Interviewer: This site mixes greasy helix surfaces, charged side chains and a stretch of strand. How does a nanobody satisfy all of them at once?

Designer: It has to cover the nonpolar parts without stranding a charge or a backbone polar group. The target is a cyanobacterial antibiotic biosynthesis monooxygenase. Every structure here is predicted, and every verdict on binding is computed from those structures rather than measured.

Interviewer: The target sequence is: MSSSNGKPLCLIVKVKAVPGKELELKEVLTRMIEPTRQEPGCIAYQLYANEKSDTFFFYELWETAAHLDAHGKTEHYQRLVKERVGLVADGGENTRLEEVLV

The starting nanobody, our first baseline, numbered sequentially along its chain, is: QVQLVESGGGLVQSGDSLRLSCTASGRISRLLLVGWYRQAPGKRRELVADIFDDGSTDYADSVKGRFTISRDNTKDTVYLQMNSLKPEDTAVYYCNAAKRYSVPDYWGKGTQVTVSS

Computed backbone of the complex, before any changes:
């Protein structure tokens, strides 16, 4: 399912570390990068940290909603979901974005 | 935002059965993975069982053959059937869930299970 106007789906995913688990969380999240970039329809997949390195942000760009749905079924995504238990604090979010056109 | 509410905990005797329920405030069909975790005093929170939206399951070795996880999308509920309970099963049991498209997961507040000898 493509986006309503033919544009890629754009997401910012914010993930906060449990205090004292920042390095572990960073390692778990970093392992997502290479396999996700190999997925069909992955246009961009980048991981950032804030200056304190306690909060992480994925910038994601997907060709269609169906590609994003398939991402959630991958072996590496299922591994992430299991490995992140106990590492992720409250206060994260997932934000769907629309490009502002000029 | 998904809210998870656990129920079914209590005080039981060794050998008894309990059934825990985890009910989601949204449609459970949107949840990729739902799992039961437990934490006993002085111990780390550990996986008990989980179930993916395709029905595949995983269990901790300590509960295999005694516990069964199941999913009822019509009731937006995941169950943990706990048979042949032992004192070492005493813990707070937590429901955890992740959506298909989200990295952040959701936790319930937990339900106490106490198994006396």
């Amino acid at each position: 399912m493509s986006s309503s106007n033919g544009k890629p789906l754009c997401l910012i995913v914010k993930v906060k570390a449990v205090p004292g688990k920042e390095l572990e969380l960073k390692e778990v999240l970093t392992r997502m990068i290479e396999p996700t970039r190999q997925e069909p329809g992955c246009i961009a997949y980048q991981l950032y940290a804030n200056e304190k390195s306690d909060t992480f942000f994925f910038y994601e760009l997907w060709e269609t909603a169906a590609h994003l749905d398939a991402h959630g079924k991958t072996e590496h995504y299922q591994r992430l979901v299991k490995e992140r238990v106990g590492l992720v604090a409250d206060g994260g979010e997932n934000t769907r974005l629309e490009e502002v056109l000029v | 935002q998904v809210q998870l509410v656990e129920s079914g905990g209590g005080l039981v005797q060794s050998g008894d059965s309990l059934r825990l329920s985890c009910t989601a405030s949204g449609r459970i069909s949107r949840l990729l993975l739902v799992g039961w975790y437990r934490q006993a005093p002085g111990k780390r929170r550990e996986l008990v069982a989980d179930i993916f939206d395709d029905g595949s399951t995983d269990y901790a070795d300590s509960v295999k053959g005694r516990f069964t996880i199941s999913r009822d999308n019509t009731k937006d509920t995941v169950y943990l059937q706990m048979n042949s309970l032992k004192p070492e099963d005493t813990a707070v049991y937590y429901c955890n869930a992740a959506k298909r498209y989200s990295v952040p997961d959701y936790w319930g507040k937990g339900t106490q299970v106490t198994v006396s000898s």

What happens with D58Y in CDR2 and V103Q in CDR3?

Designer: Together they are expected to reduce affinity sharply. Binder D58 pairs with target K82, while binder V103 nestles against target V13, V15, F58 and L80. The variant has no reliable pose. Losing a charge pair or putting an amide among greasy residues could each hurt, and this step cannot separate them.

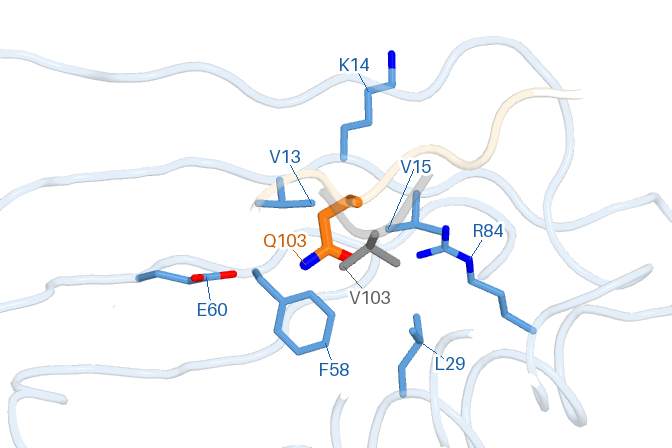
V103Q laid onto the earlier pose near target V13, V15 and F58, with the old side chain gray, the new one orange and target residues blue. Dashes in these pictures mark polar contacts in a single prediction; some don't hold up in repeat predictions, and the text doesn't count them.

Interviewer: And Y101K, in CDR3?

Designer: Predicted affinity hardly moves. The tyrosine rests on target L68 and makes a backbone hydrogen bond to N94. Lysine only grazes target Y77, while binder L33 picks up target K82. The tyrosine seems dispensable in this pose, and we keep the baseline.

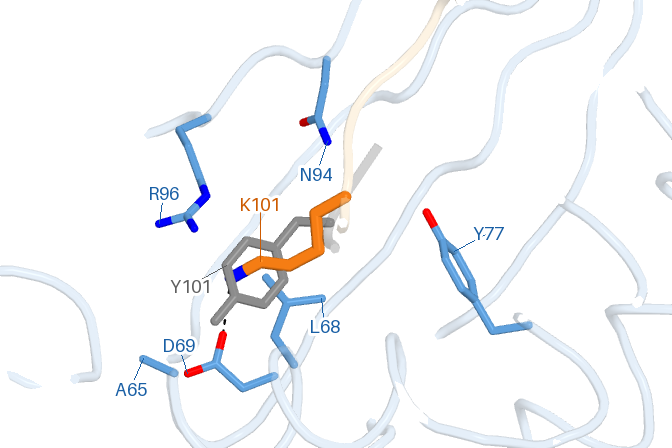
Y101K with target L68, Y77 and N94.

Interviewer: What about F52Y, in CDR2?

Designer: It is expected to leave affinity about the same. Phenylalanine lies against target Q78 and K82. Tyrosine keeps Q78 and hydrogen-bonds to it but loses the K82 contact, apparently an even trade. We stay with phenylalanine.

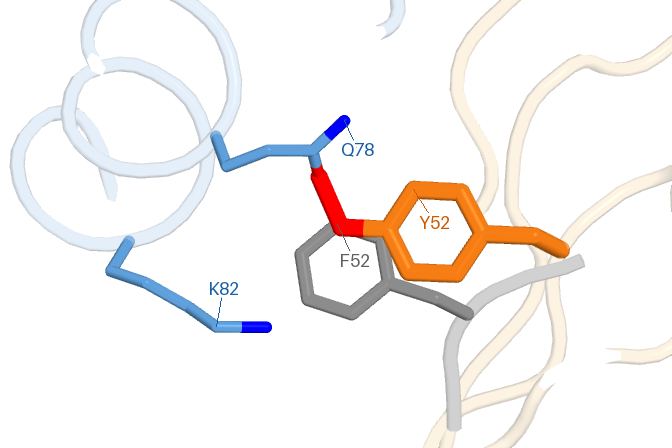
F52Y with target Q78 and K82.

Interviewer: How does D105E fare in CDR3?

Designer: It is expected to reduce affinity. The aspartate lies against target R84, and with glutamate the complex cannot be placed confidently. The charge is unchanged, so the extra length may be the difficulty.

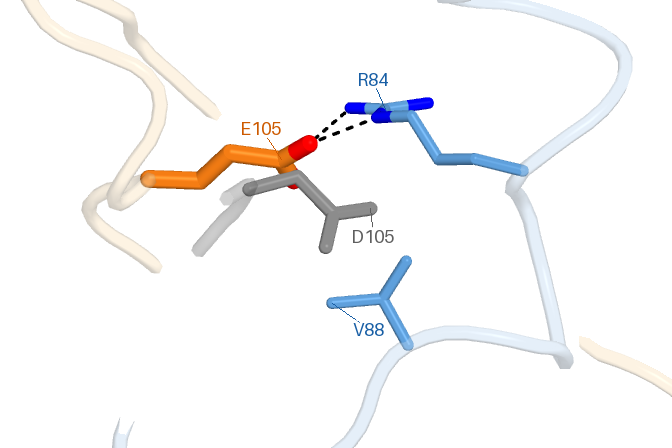
D105E with target R84 and V88.

Interviewer: Take K99W with R100H, in the same loop.

Designer: A large drop in affinity is predicted. Binder K99 only brushes target Y77, but R100 forms a salt bridge with target D69. No dependable pose emerges. Histidine, shorter and mostly neutral, would struggle to replace that bridge, though the bulky tryptophan could also be responsible.

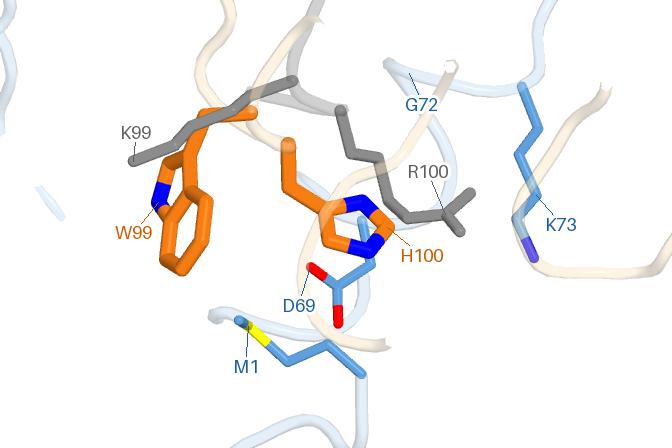
K99W and R100H with target D69, G72 and K73.

Interviewer: What does L32I do in CDR1?

Designer: Expected affinity holds steady. Leucine touches target Y77, and isoleucine touches both Y77 and G72. Either nonpolar shape seems to serve, so the baseline stands.

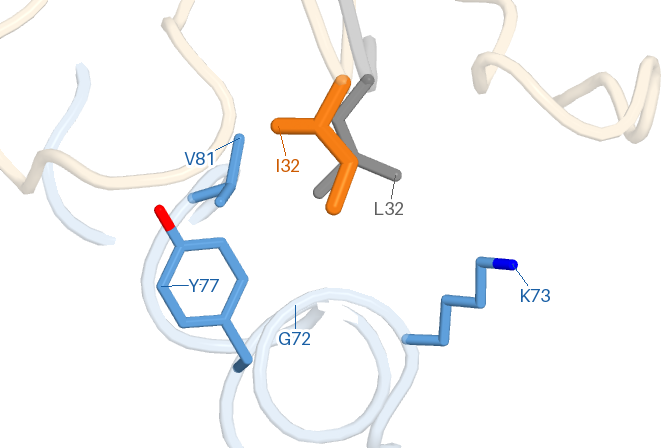
L32I with target G72 and Y77.

Interviewer: And D50N, in CDR2?

Designer: That mutation is expected to reduce affinity. Binder D50 forms a salt bridge with target K82, and the variant's placement is uncertain. Asparagine is nearly the same size but neutral, which suggests that the charge matters.

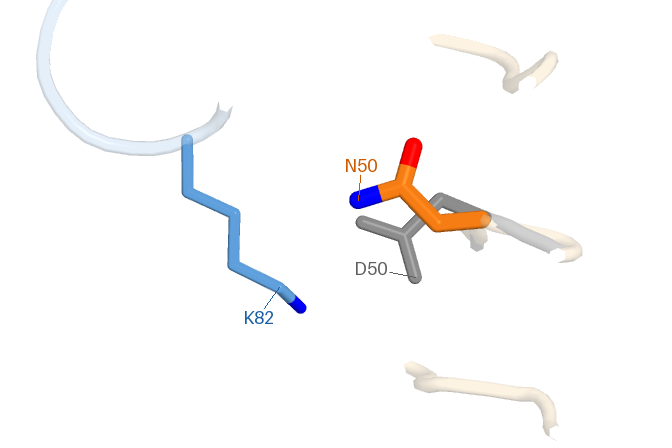
D50N laid onto the earlier pose beside target K82.

Interviewer: Back in CDR1, what about L33K?

Designer: The prediction is reduced affinity. Leucine sits on target V81, and the lysine variant has no trustworthy pose. A positive charge probably suits neither that valine nor the neighbouring target K82.

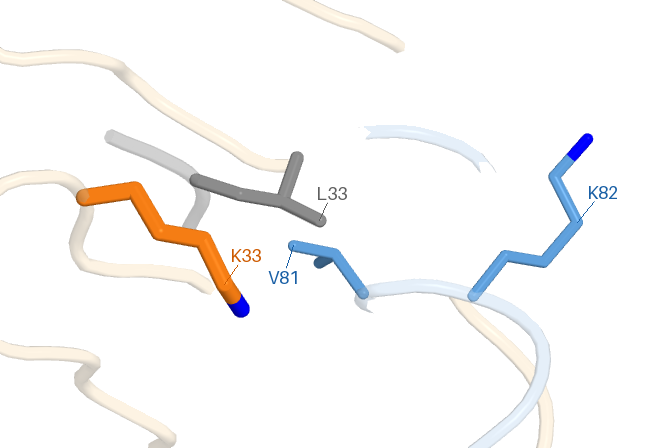
L33K with target V81 and K82.

Interviewer: Suppose we make F52S.

Designer: Affinity is expected to fall. The ring covers target Q78 and K82, and with serine the model settles on no clear arrangement. Since tyrosine is tolerated, the position seems to need a broad side chain, with or without a hydroxyl.

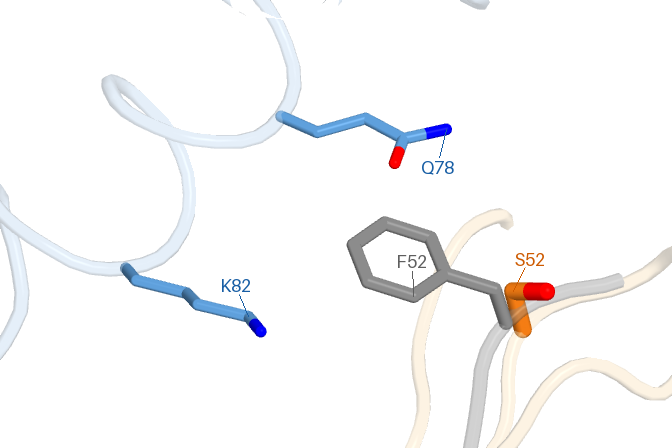
F52S with target Q78 and K82.

Interviewer: What comes of V103P?

Designer: It is expected to enhance affinity greatly, and it becomes the baseline. The pose shifts. Proline keeps valine's contact with target V15 and the backbone hydrogen bond to R84, but exchanges V13, F58 and L80 for K14, G92 and E93. Binder Y101 gains hydrogen bonds to the backbone of target L68, D69 and G72. Proline restricts the backbone, so it may hold CDR3 in a shape that fits better.

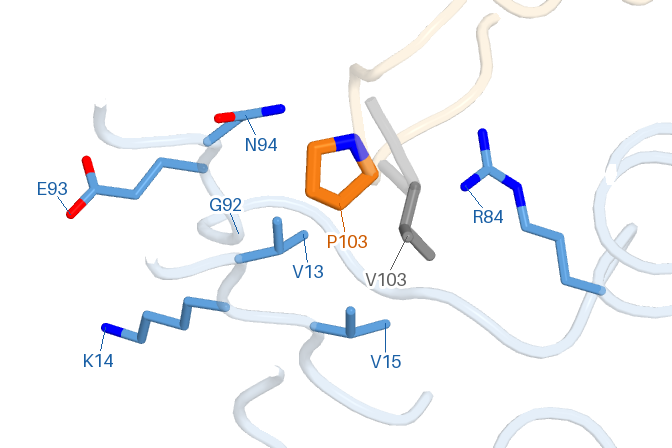
V103P with target K14, V15, R84, G92 and E93.

Interviewer: On that baseline, how does Y101F do?

Designer: Enhanced affinity is predicted, and we carry it forward. Removing the hydroxyl costs those three new hydrogen bonds, yet the ring now lies against target D69 and Y77 as well as L68 and G72. Its backbone bonds to target Y77 and N94 remain. In the shifted pose, close packing may be worth more than a hydroxyl that must shed water to bond.

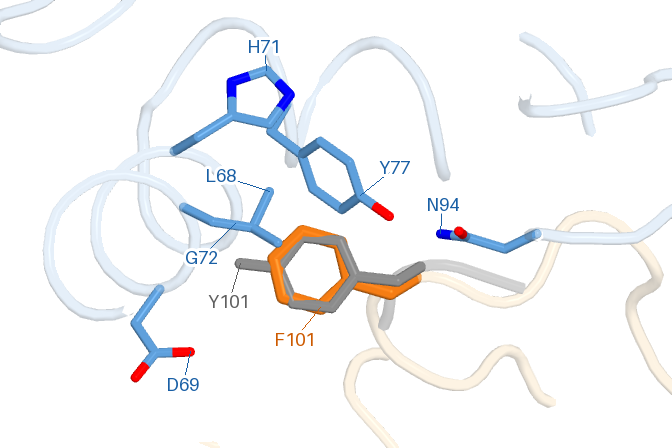
Y101F with target L68, D69, G72 and Y77.

Interviewer: What about N96D, at the base of CDR3?

Designer: It is expected to reduce affinity severely. The asparagine only skims target V85, yet aspartate leaves the pose unresolved. So slight a contact does not explain the result, though a charge in a sheltered spot could unsettle the loop.

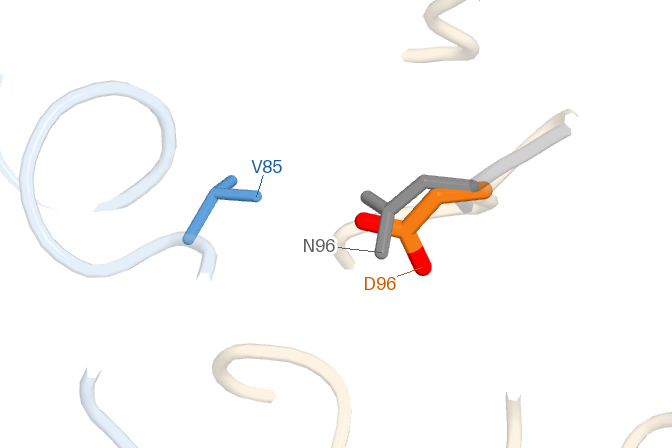
N96D laid onto the earlier pose near target V85.

Interviewer: And S102D together with P104R?

Designer: The pair is expected to enhance affinity and joins the baseline. Binder residue 102 keeps its backbone hydrogen bond to target R84. Where P104 made only glancing contacts, R104 lies on target G92 and bonds through the backbone to R84, while binder P103 loses its own bond there and reaches target V13. Binder D105 gains a salt bridge with R84 and contact with target V88. This step alone cannot apportion the credit.

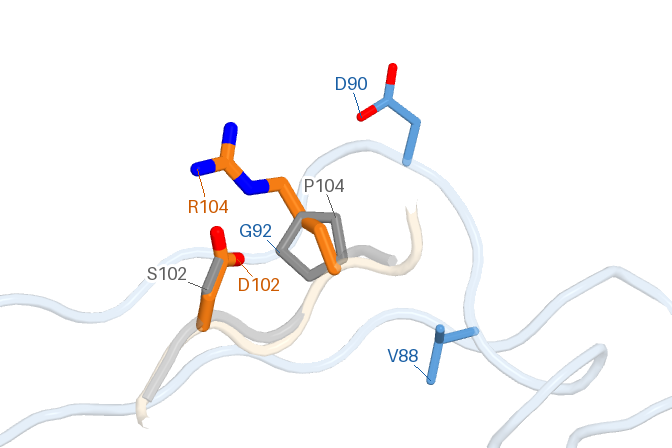
S102D and P104R with target V88, D90 and G92.

Interviewer: What if D102S restores the serine?

Designer: Predicted affinity declines, so the aspartate contributes and stays. Both residues make the same backbone bond to target R84. With serine, binder R104 gains a salt bridge to target D90 but leaves G92, and binder R100 loses target Y77. The aspartate may act indirectly, by organizing the loop.

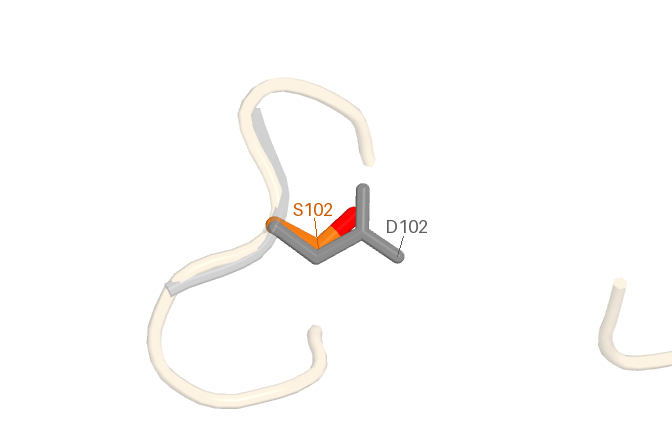
D102S, with no target residue close enough to be drawn.

Interviewer: How about R104W?

Designer: No real change in affinity is expected. Tryptophan keeps the backbone bond to target R84 and the contact with G92, although binder F101 loses target D69 and binder D105 loses target V88. A positive charge appears unnecessary here, but with no gain, arginine remains.

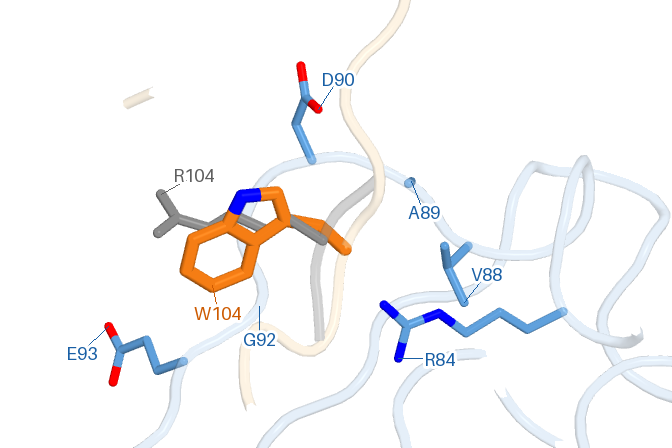
R104W with target R84, V88 and G92.

Interviewer: And returning to valine with P103V?

Designer: This is expected to reduce affinity. Valine keeps target G92 and E93 but loses proline's contacts with V13 and K14. The backbone bonds from binder F101 to target N94 and from binder R104 to target R84 also disappear, as does binder R100's contact with target Y77. That fits the idea that proline positions its neighbours.

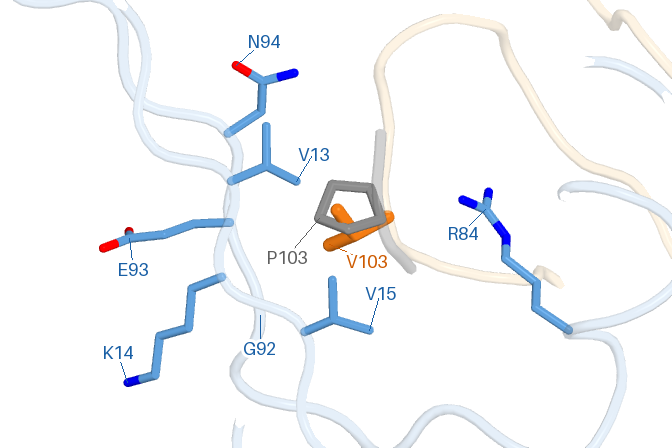
P103V with target V13, K14, G92 and E93.

Interviewer: What happens with F101Y plus R104P?

Designer: The model predicts a steep loss of affinity. Tyrosine regains its hydrogen bonds to the backbone of target L68, D69 and G72, but packs less widely. Proline has no backbone NH and loses arginine's bond to target R84. Binder P103 recovers a bond there, while binder D105 loses target V88. Both mutations may contribute, in unknown shares.

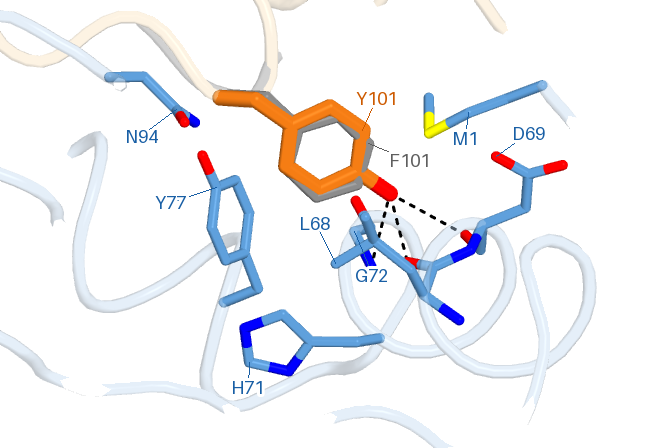
F101Y with target L68, D69, G72 and Y77.

Interviewer: Which design comes out best overall?

Designer: The one carrying Y101F, S102D, V103P and P104R. It is expected to enhance affinity greatly over the start, and its predicted interface is confident.

Its sequence is: QVQLVESGGGLVQSGDSLRLSCTASGRISRLLLVGWYRQAPGKRRELVADIFDDGSTDYADSVKGRFTISRDNTKDTVYLQMNSLKPEDTAVYYCNAAKRFDPRDYWGKGTQVTVSS

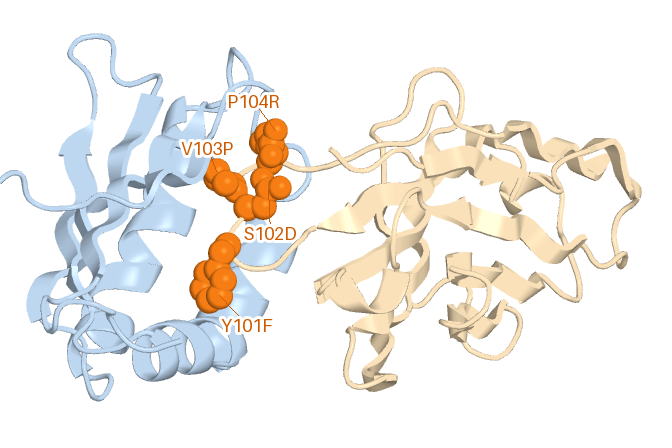
The final complex, with the target pale blue, the binder pale orange and the side chains that differ from the start as orange spheres.

Interviewer: So what does this target want from a binder?

Designer: The predictions favor a well-shaped CDR3, with phenylalanine at 101 against target L68 through Y77, aspartate at 102, and proline at 103 against the target's strands. Binder position 104 accepts arginine or tryptophan, both bonding through the backbone to target R84, which also pairs with binder D105.

Elsewhere, they favor acidic binder D50 and D58 around target K82, although only D50 is tested alone, and an aromatic ring at 52. Nonpolar binder residues 32 and 33 cover target Y77 and V81, and framework Y37 and W107 rest on target V85.

In the binder, they argue against neutralizing D50, shrinking F52, lengthening D105, or putting lysine at 33 or aspartate at 96. An added hydrogen bond or salt bridge is no guarantee of predicted gain, especially when it costs packing.